User: My target is a BIG2 domain-containing protein from Listeria monocytogenes, possibly just one domain of it: MEPTSVTVDSASKTVKVGETIKITAGVLPSGAPQDVTFTSSDEAKATVANDGTLTGVAKTTSAITVKVKTVSKPSIFKDVSVTVTDA

My starting binder is this nanobody: QVQLVESGGGLVQAGGTLKLSCAASGSISNYIIMAWYRQAPGKQRELVASISSYGIIYYADSVKGRFTISKDNAENTLYLRMNSLKPEDTAVYYCKAIIERRGLLYTYWGQGTQVTVSS

Co-folded model of the target and the binder:
Amino acid sequence: MEPTSVTVDSASKTVKVGETIKITAGVLPSGAPQDVTFTSSDEAKATVANDGTLTGVAKTTSAITVKVKTVSKPSIFKDVSVTVTDA
Amino acid sequence: QVQLVESGGGLVQAGGTLKLSCAASGSISNYIIMAWYRQAPGKQRELVASISSYGIIYYADSVKGRFTISKDNAENTLYLRMNSLKPEDTAVYYCKAIIERRGLLYTYWGQGTQVTVSS
Repeated sequence: MEPTSVTVDSASKTVKVGETIKITAGVLPSGAPQDVTFTSSDEAKATVANDGTLTGVAKTTSAITVKVKTVSKPSIFKDVSVTVTDA
Repeated sequence: QVQLVESGGGLVQAGGTLKLSCAASGSISNYIIMAWYRQAPGKQRELVASISSYGIIYYADSVKGRFTISKDNAENTLYLRMNSLKPEDTAVYYCKAIIERRGLLYTYWGQGTQVTVSS
């Protein structure tokens, strides 16, 4: 069964410099492979770990993107907008 | 396991200079961010300065131009050079590191070092 979509707990996330917050992702349908990858569009602003944990590195002037792709079918993904604020 | 130990605090007159050190036991080569925080009596802990593994540096507005964060990879040590100290800089200063290992993040805090700036 192939994935058809990625779900996320929020389309946008805000995190302070030096702090962490989690992107919680899922894959539909539930019978599809559930593994995802997380990729930050600018690691100098925010990094994201394999489990979806986002770290604020530097204040953003415009939001960056974390792309959440299914491993089994990378054309199936969801973008999360990320803003990093001053502590 | 990583342990962080701060040193270099003390009593200094306003206008003075101090250099704080945060020595790490264990490897910090995989850090995401290292930072200095401070907590004054009756206040919440606040970020003072941070440095990312990509060399991106942040300073709180209250310390910009006076404080300099740096890291010595050979000595496994984070520094905070504090110039032009003011009484409002009086606080316990804490070192923090966020380290990535095998896709997981680990956060470590030091025990803190007291900085007291007299007028």

Where is the site?

Expert: It spans target strand residues including G18, T47, V48, A49, T53 and T55, and loop residues including V17, E43, N50, A58 and D86. All structures and outcomes here are computed predictions, not binding measurements.

User: What does S50N+Y54F+L105K do to the nanobody?

Expert: These CDR2 and CDR3 positions have no assignable contacts, because the starting design has no reliable placement on the target. The variant scores below it and is also unplaced, so contacts offer no explanation.

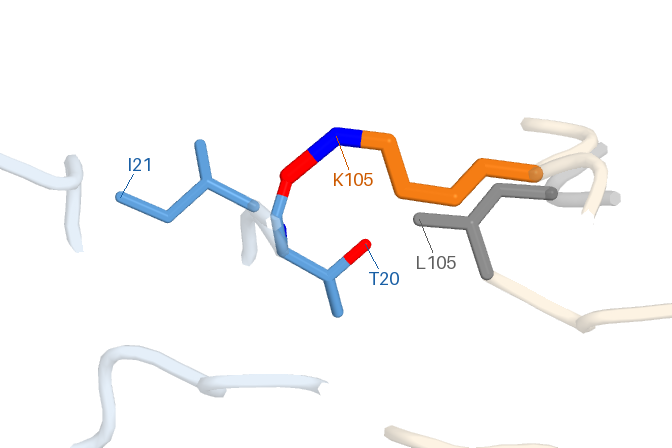
L105K near target T20 and I21, with the old binder laid onto the new pose (old side chain gray, new orange, target blue). These views use one predicted model apiece and draw its polar contacts as dashes; the text counts only contacts that most of the models share.

User: And I33L+I56D, in CDR1 and CDR2?

Expert: Neither isoleucine has a known partner. This scores below the start and finds no dependable pose either.

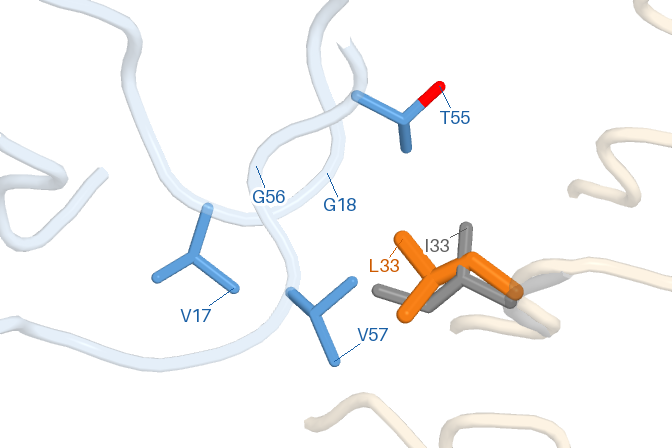
I33L beside target V17, G18 and V57.

User: What about Y31M in CDR1?

Expert: The tyrosine's contacts are likewise unknown. Methionine scores below it, with placement still uncertain. The start remains the template, the best design so far.

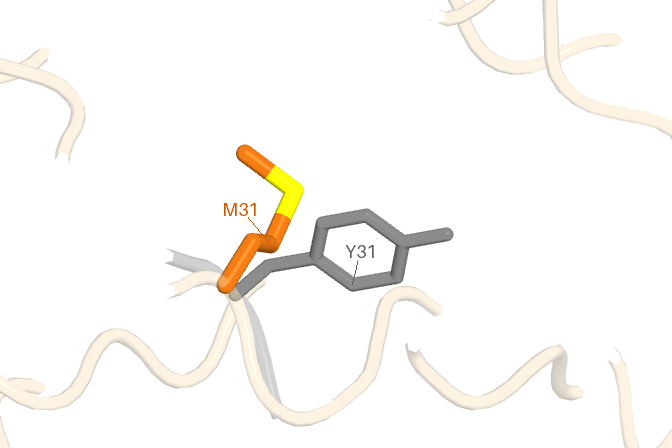
Y31M, with no target residue close enough to draw.

User: How does I33L+E100R+R101L fare?

Expert: It changes CDR1 and CDR3 residues with no established contacts. It scores far above the start and becomes the template. Binder R100 forms a salt bridge with target E43 and hydrogen-bonds to the V48 backbone. Binder L33 grazes target G18, G56 and V57, while L101 makes no consistent contact. Reversing the charge near E43 plausibly helps, but the swaps share the credit.

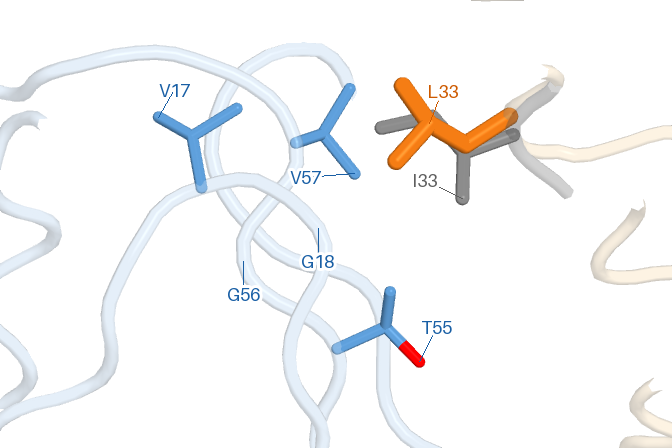
I33L with target G18, G56 and V57.

User: S50 in CDR2 just brushes target V17. What happens with S50D?

Expert: The variant scores far below the template and loses its reliable pose. A carboxylate may be costly to bury beside a hydrophobic valine.

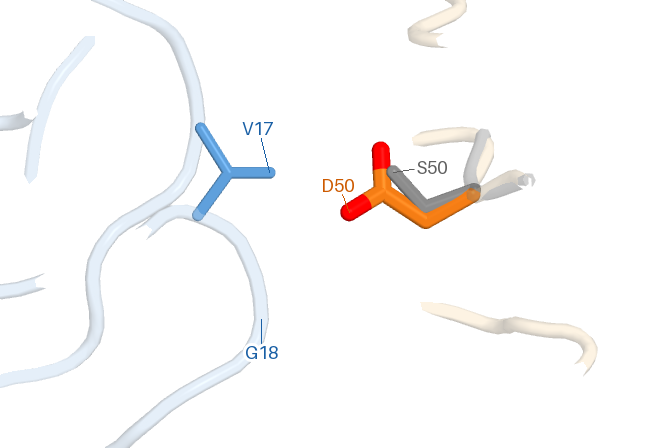
S50D laid onto the earlier pose, near target V17 and G18.

User: L105 in CDR3 rests against target A49 and T53. What about L105M?

Expert: It scores above the template and is carried forward. Methionine keeps those contacts and adds target T47 and V48, while binder I98 now meets target T55. The longer, unbranched chain probably lies better along the strands.

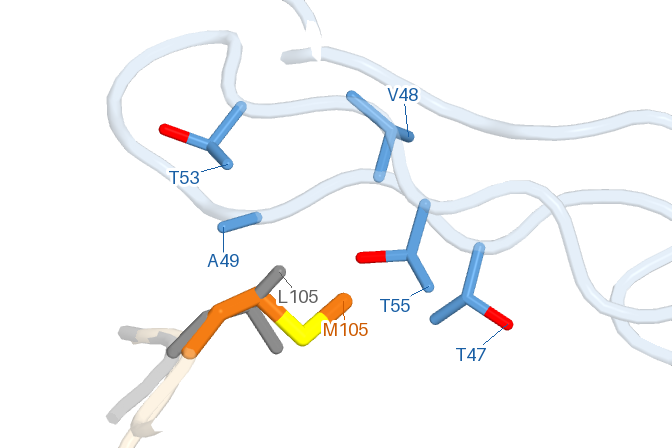
L105M among target T47, V48, A49 and T53.

User: What does Y54H+Y58K+G103D do?

Expert: In CDR2, Y54 lies against target E43 and A44, and Y58 against D86 and A87. In CDR3, G103 shares a backbone hydrogen bond with target N50. The combination scores far below the template, with no trustworthy pose. Lost aromatic packing or the new charges could be responsible.

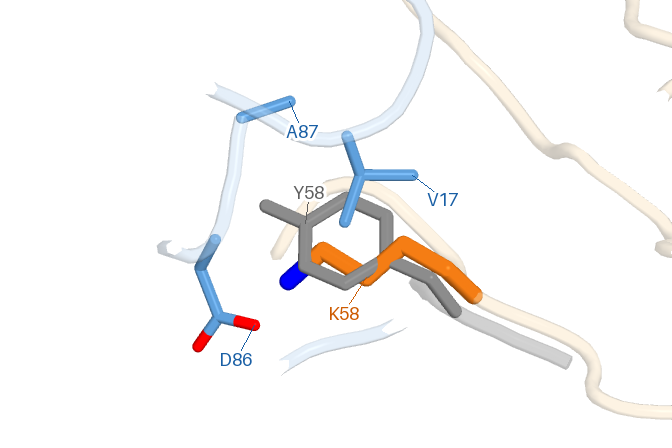
Y58K near target V17, D86 and A87.

User: And I32E+Y54F+Y58K?

Expert: This replaces the same tyrosines plus CDR1's I32, which touches target T47. It too scores far below the template and cannot be placed reliably. Y58K is common to both variants, making it a suspect, though neither isolates it.

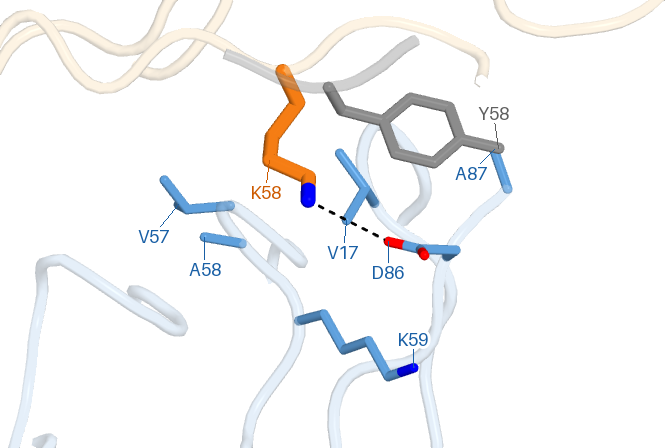
Y58K with target V17, K59, D86 and A87.

User: Binder I56 touches target A58, and G103 bonds to target N50. How about I56V+G103F?

Expert: The pair scores below the template. Valine still meets A58, phenylalanine keeps the backbone bond while leaning on N50, and binder L33 gains target V57. These contacts don't explain the drop.

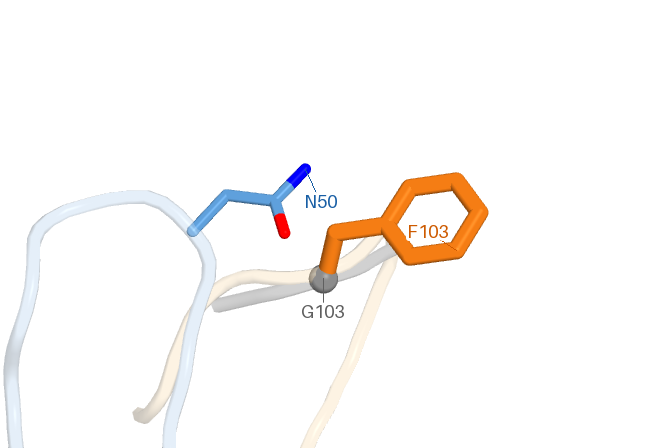
G103F beside target N50.

User: What if Y58V replaces the ring lying against target D86 and A87?

Expert: It scores about level with the template, which keeps its tyrosine. Valine contacts target V17 instead, and binder L33 gains target V57, so new hydrophobic packing may offset what is lost.

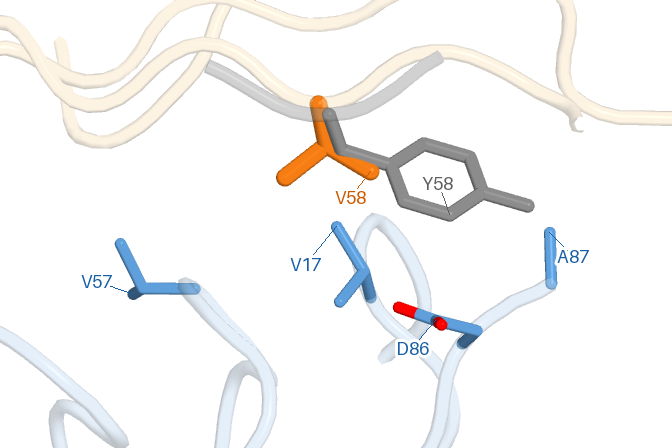
Y58V among target V17, V57, D86 and A87.

User: What about S29A+I32V in CDR1?

Expert: S29 has no lasting contact, and I32 touches target T47. Scoring above the template, this variant takes its place. Binder V32 meets both T47 and T55, while A29 stays off the interface. The smaller valine may fit the threonines better, although an indirect effect of alanine is possible.

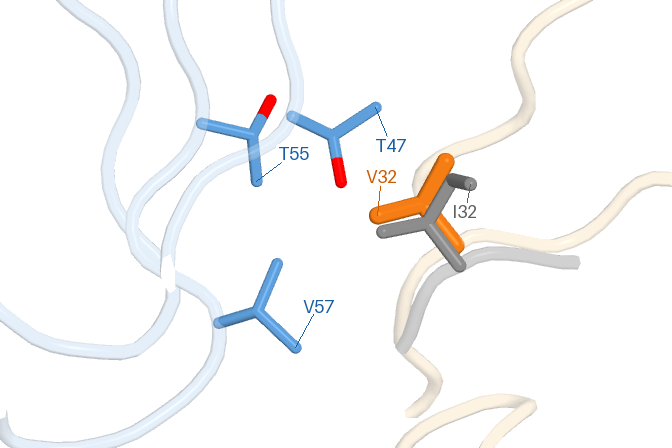
I32V with target T47, T55 and V57.

User: And L33H+R100A+M105I?

Expert: Binder L33 now sits against target G18, R100 engages target E43, T47 and V48, and M105 covers target T47 through A49 and T53. The variant scores far below the template and has no dependable pose. Removing the salt bridge while altering hydrophobic packing is a likely cause, but the effects can't be separated.

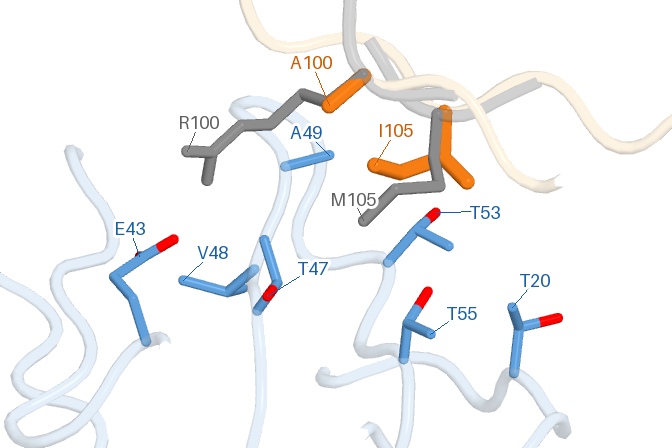
M105I and R100A laid onto the earlier pose, near target E43, T47, V48 and T53.

User: Binder I56 meets target A58, and Y58 meets D86 and A87. What does I56L+Y58I give?

Expert: It scores far below the template. Leucine keeps A58, and isoleucine shifts to target V17 and A58. Binder L33 gains target V57, but the binder's framework residue L47 loses V17. Since valine is tolerated at 58, crowding from the larger isoleucine or its pairing with L56 may be the trouble.

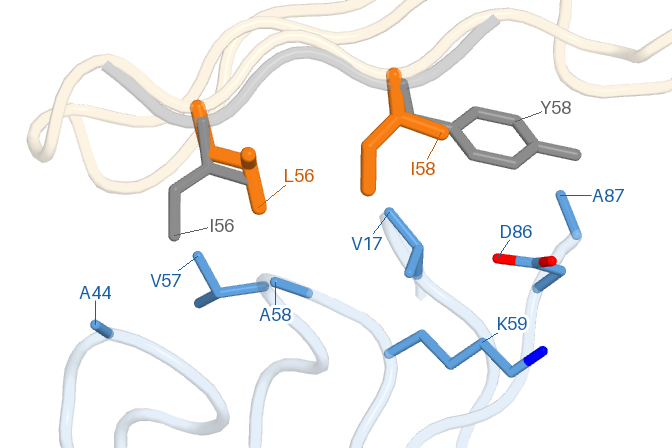
Y58I and I56L near target V17, A58, D86 and A87.

User: How about I56L+M105T+T107V?

Expert: Binder I56 touches target A58, M105 spans its strand patch, and CDR3's T107 has no regular partner. This one scores below the template. Threonine at 105 retains only target T53, and binder V32 loses target T47. Binder L56 adds target A44, I98 adds G18, and V107 skims T20. Those gains probably fail to replace methionine's reach, though no swap is isolated.

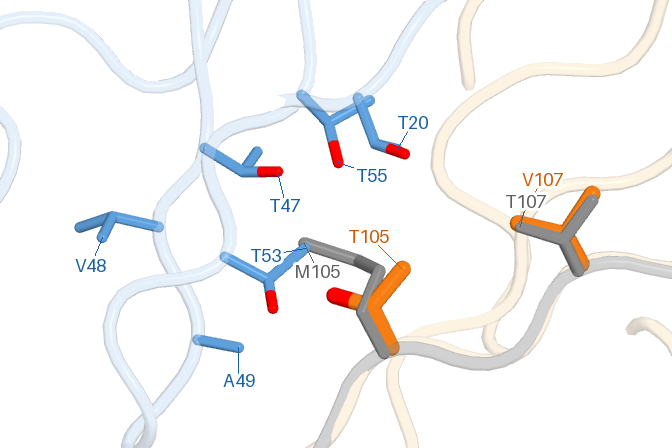
M105T and T107V with target T20, T47, A49 and T53.

User: What does Y58K do alone, where tyrosine contacts target D86 and A87?

Expert: It scores far below the template, and the pose becomes uncertain. This swap could therefore account for both earlier drops involving it. Although D86 is acidic, the position seems to need nonpolar packing, and a charge may sit poorly near target V17.

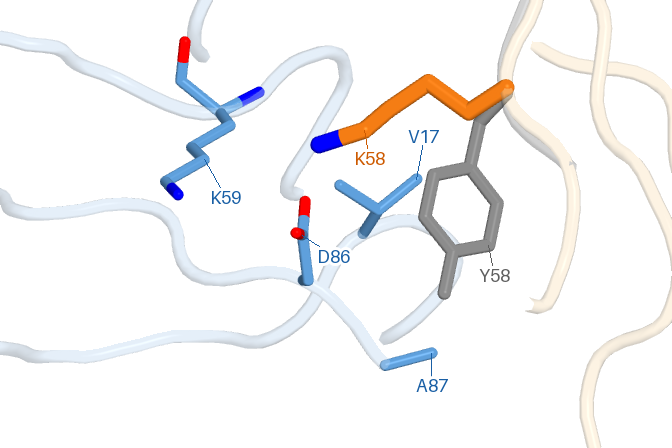
Y58K laid onto the earlier pose, beside target V17, K59, D86 and A87.

User: Binder L33 touches target G18, and Y54 touches E43 and A44. What about L33F+Y54F?

Expert: That scores below the template. F54 keeps its partners and F33 adds target V17. However, the binder's framework Y37 loses its hydrogen bond to the G18 backbone, L47 loses V17, and R100 stops packing against target T47. The ring at 33 may displace its neighbours.

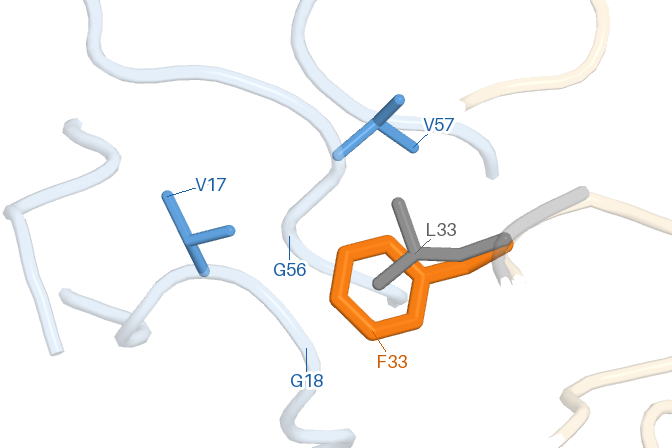
L33F near target V17, G18, G56 and V57.

User: And R100N, given arginine's contacts with target E43, T47 and V48?

Expert: Asparagine scores below arginine and only grazes target A49. CDR2 contacts shift too: Y54 trades target A44 for a hydrogen bond to E43, I56 moves from A58 to A44, and Y58 loses D86. Binder L33 gains target T55. A short, neutral side chain apparently cannot replace arginine's reach and charge.

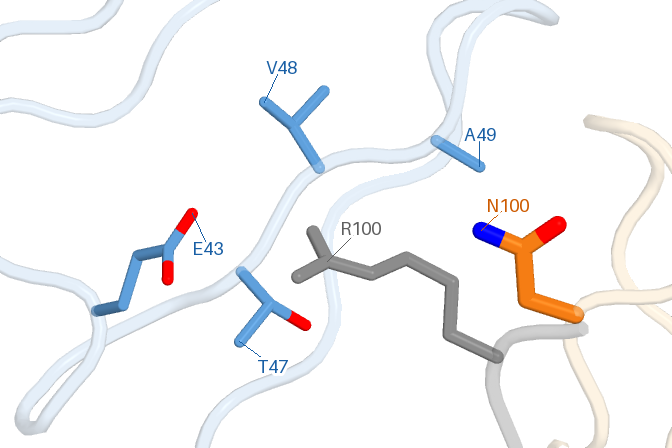
R100N with target E43, T47, V48 and A49.

User: What does L33F do by itself, where leucine rests on target G18?

Expert: It scores below the template. Phenylalanine contacts V17 and G18, and binder I56 gains target A44, but Y37 again loses its G18 bond and Y58 leaves target D86 and A87. The repeated loss of that bond suggests the ring is too bulky here.

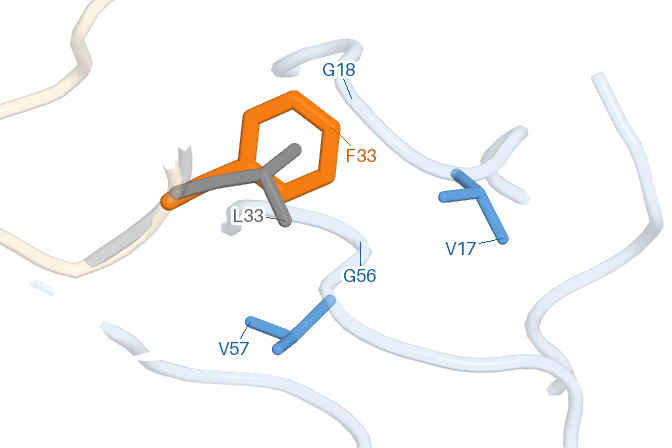
L33F beside target V17 and G18.

User: Which design is best overall?

Expert: The template carrying S29A+I32V+I33L+E100R+R101L+L105M scores far above the start and has a confidently predicted interface: QVQLVESGGGLVQAGGTLKLSCAASGSIANYVLMAWYRQAPGKQRELVASISSYGIIYYADSVKGRFTISKDNAENTLYLRMNSLKPEDTAVYYCKAIIRLRGLMYTYWGQGTQVTVSS

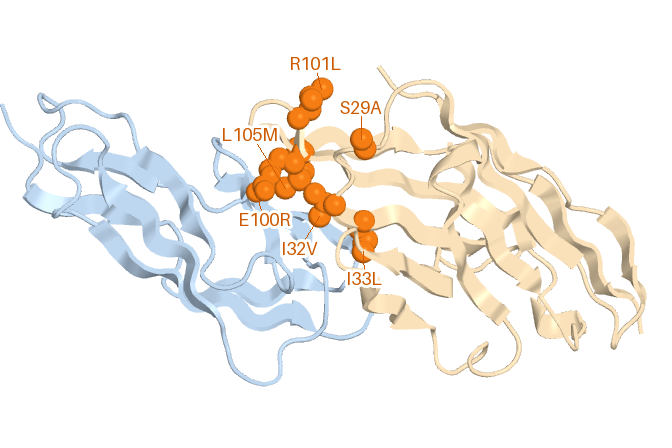
The final complex, with the target pale blue, the binder pale orange and changed side chains as orange spheres.

User: What does this target want from a binder?

Expert: The predictions favor a long, positive arginine at binder position 100, reaching target E43 and the V48 backbone, and a flexible methionine at 105, across target T47 through A49 and T53. Modest aliphatic residues suit CDR1, with V32 against target T47 and T55 and L33 against G18.

In CDR2, they favor keeping Y54 on target E43 and A44, I56 on A58, and tyrosine or valine at 58. Hydrogen bonds to the target backbone complete the modelled interface, from binder Y37 and K96 to G18 and from binder G103 to N50.

They disfavor aspartate at 50, lysine at 58, phenylalanine at 33, asparagine at 100 and the I56L+Y58I pair. Extra packing seems a poor trade when it displaces the binder's framework contacts with target V17 and G18.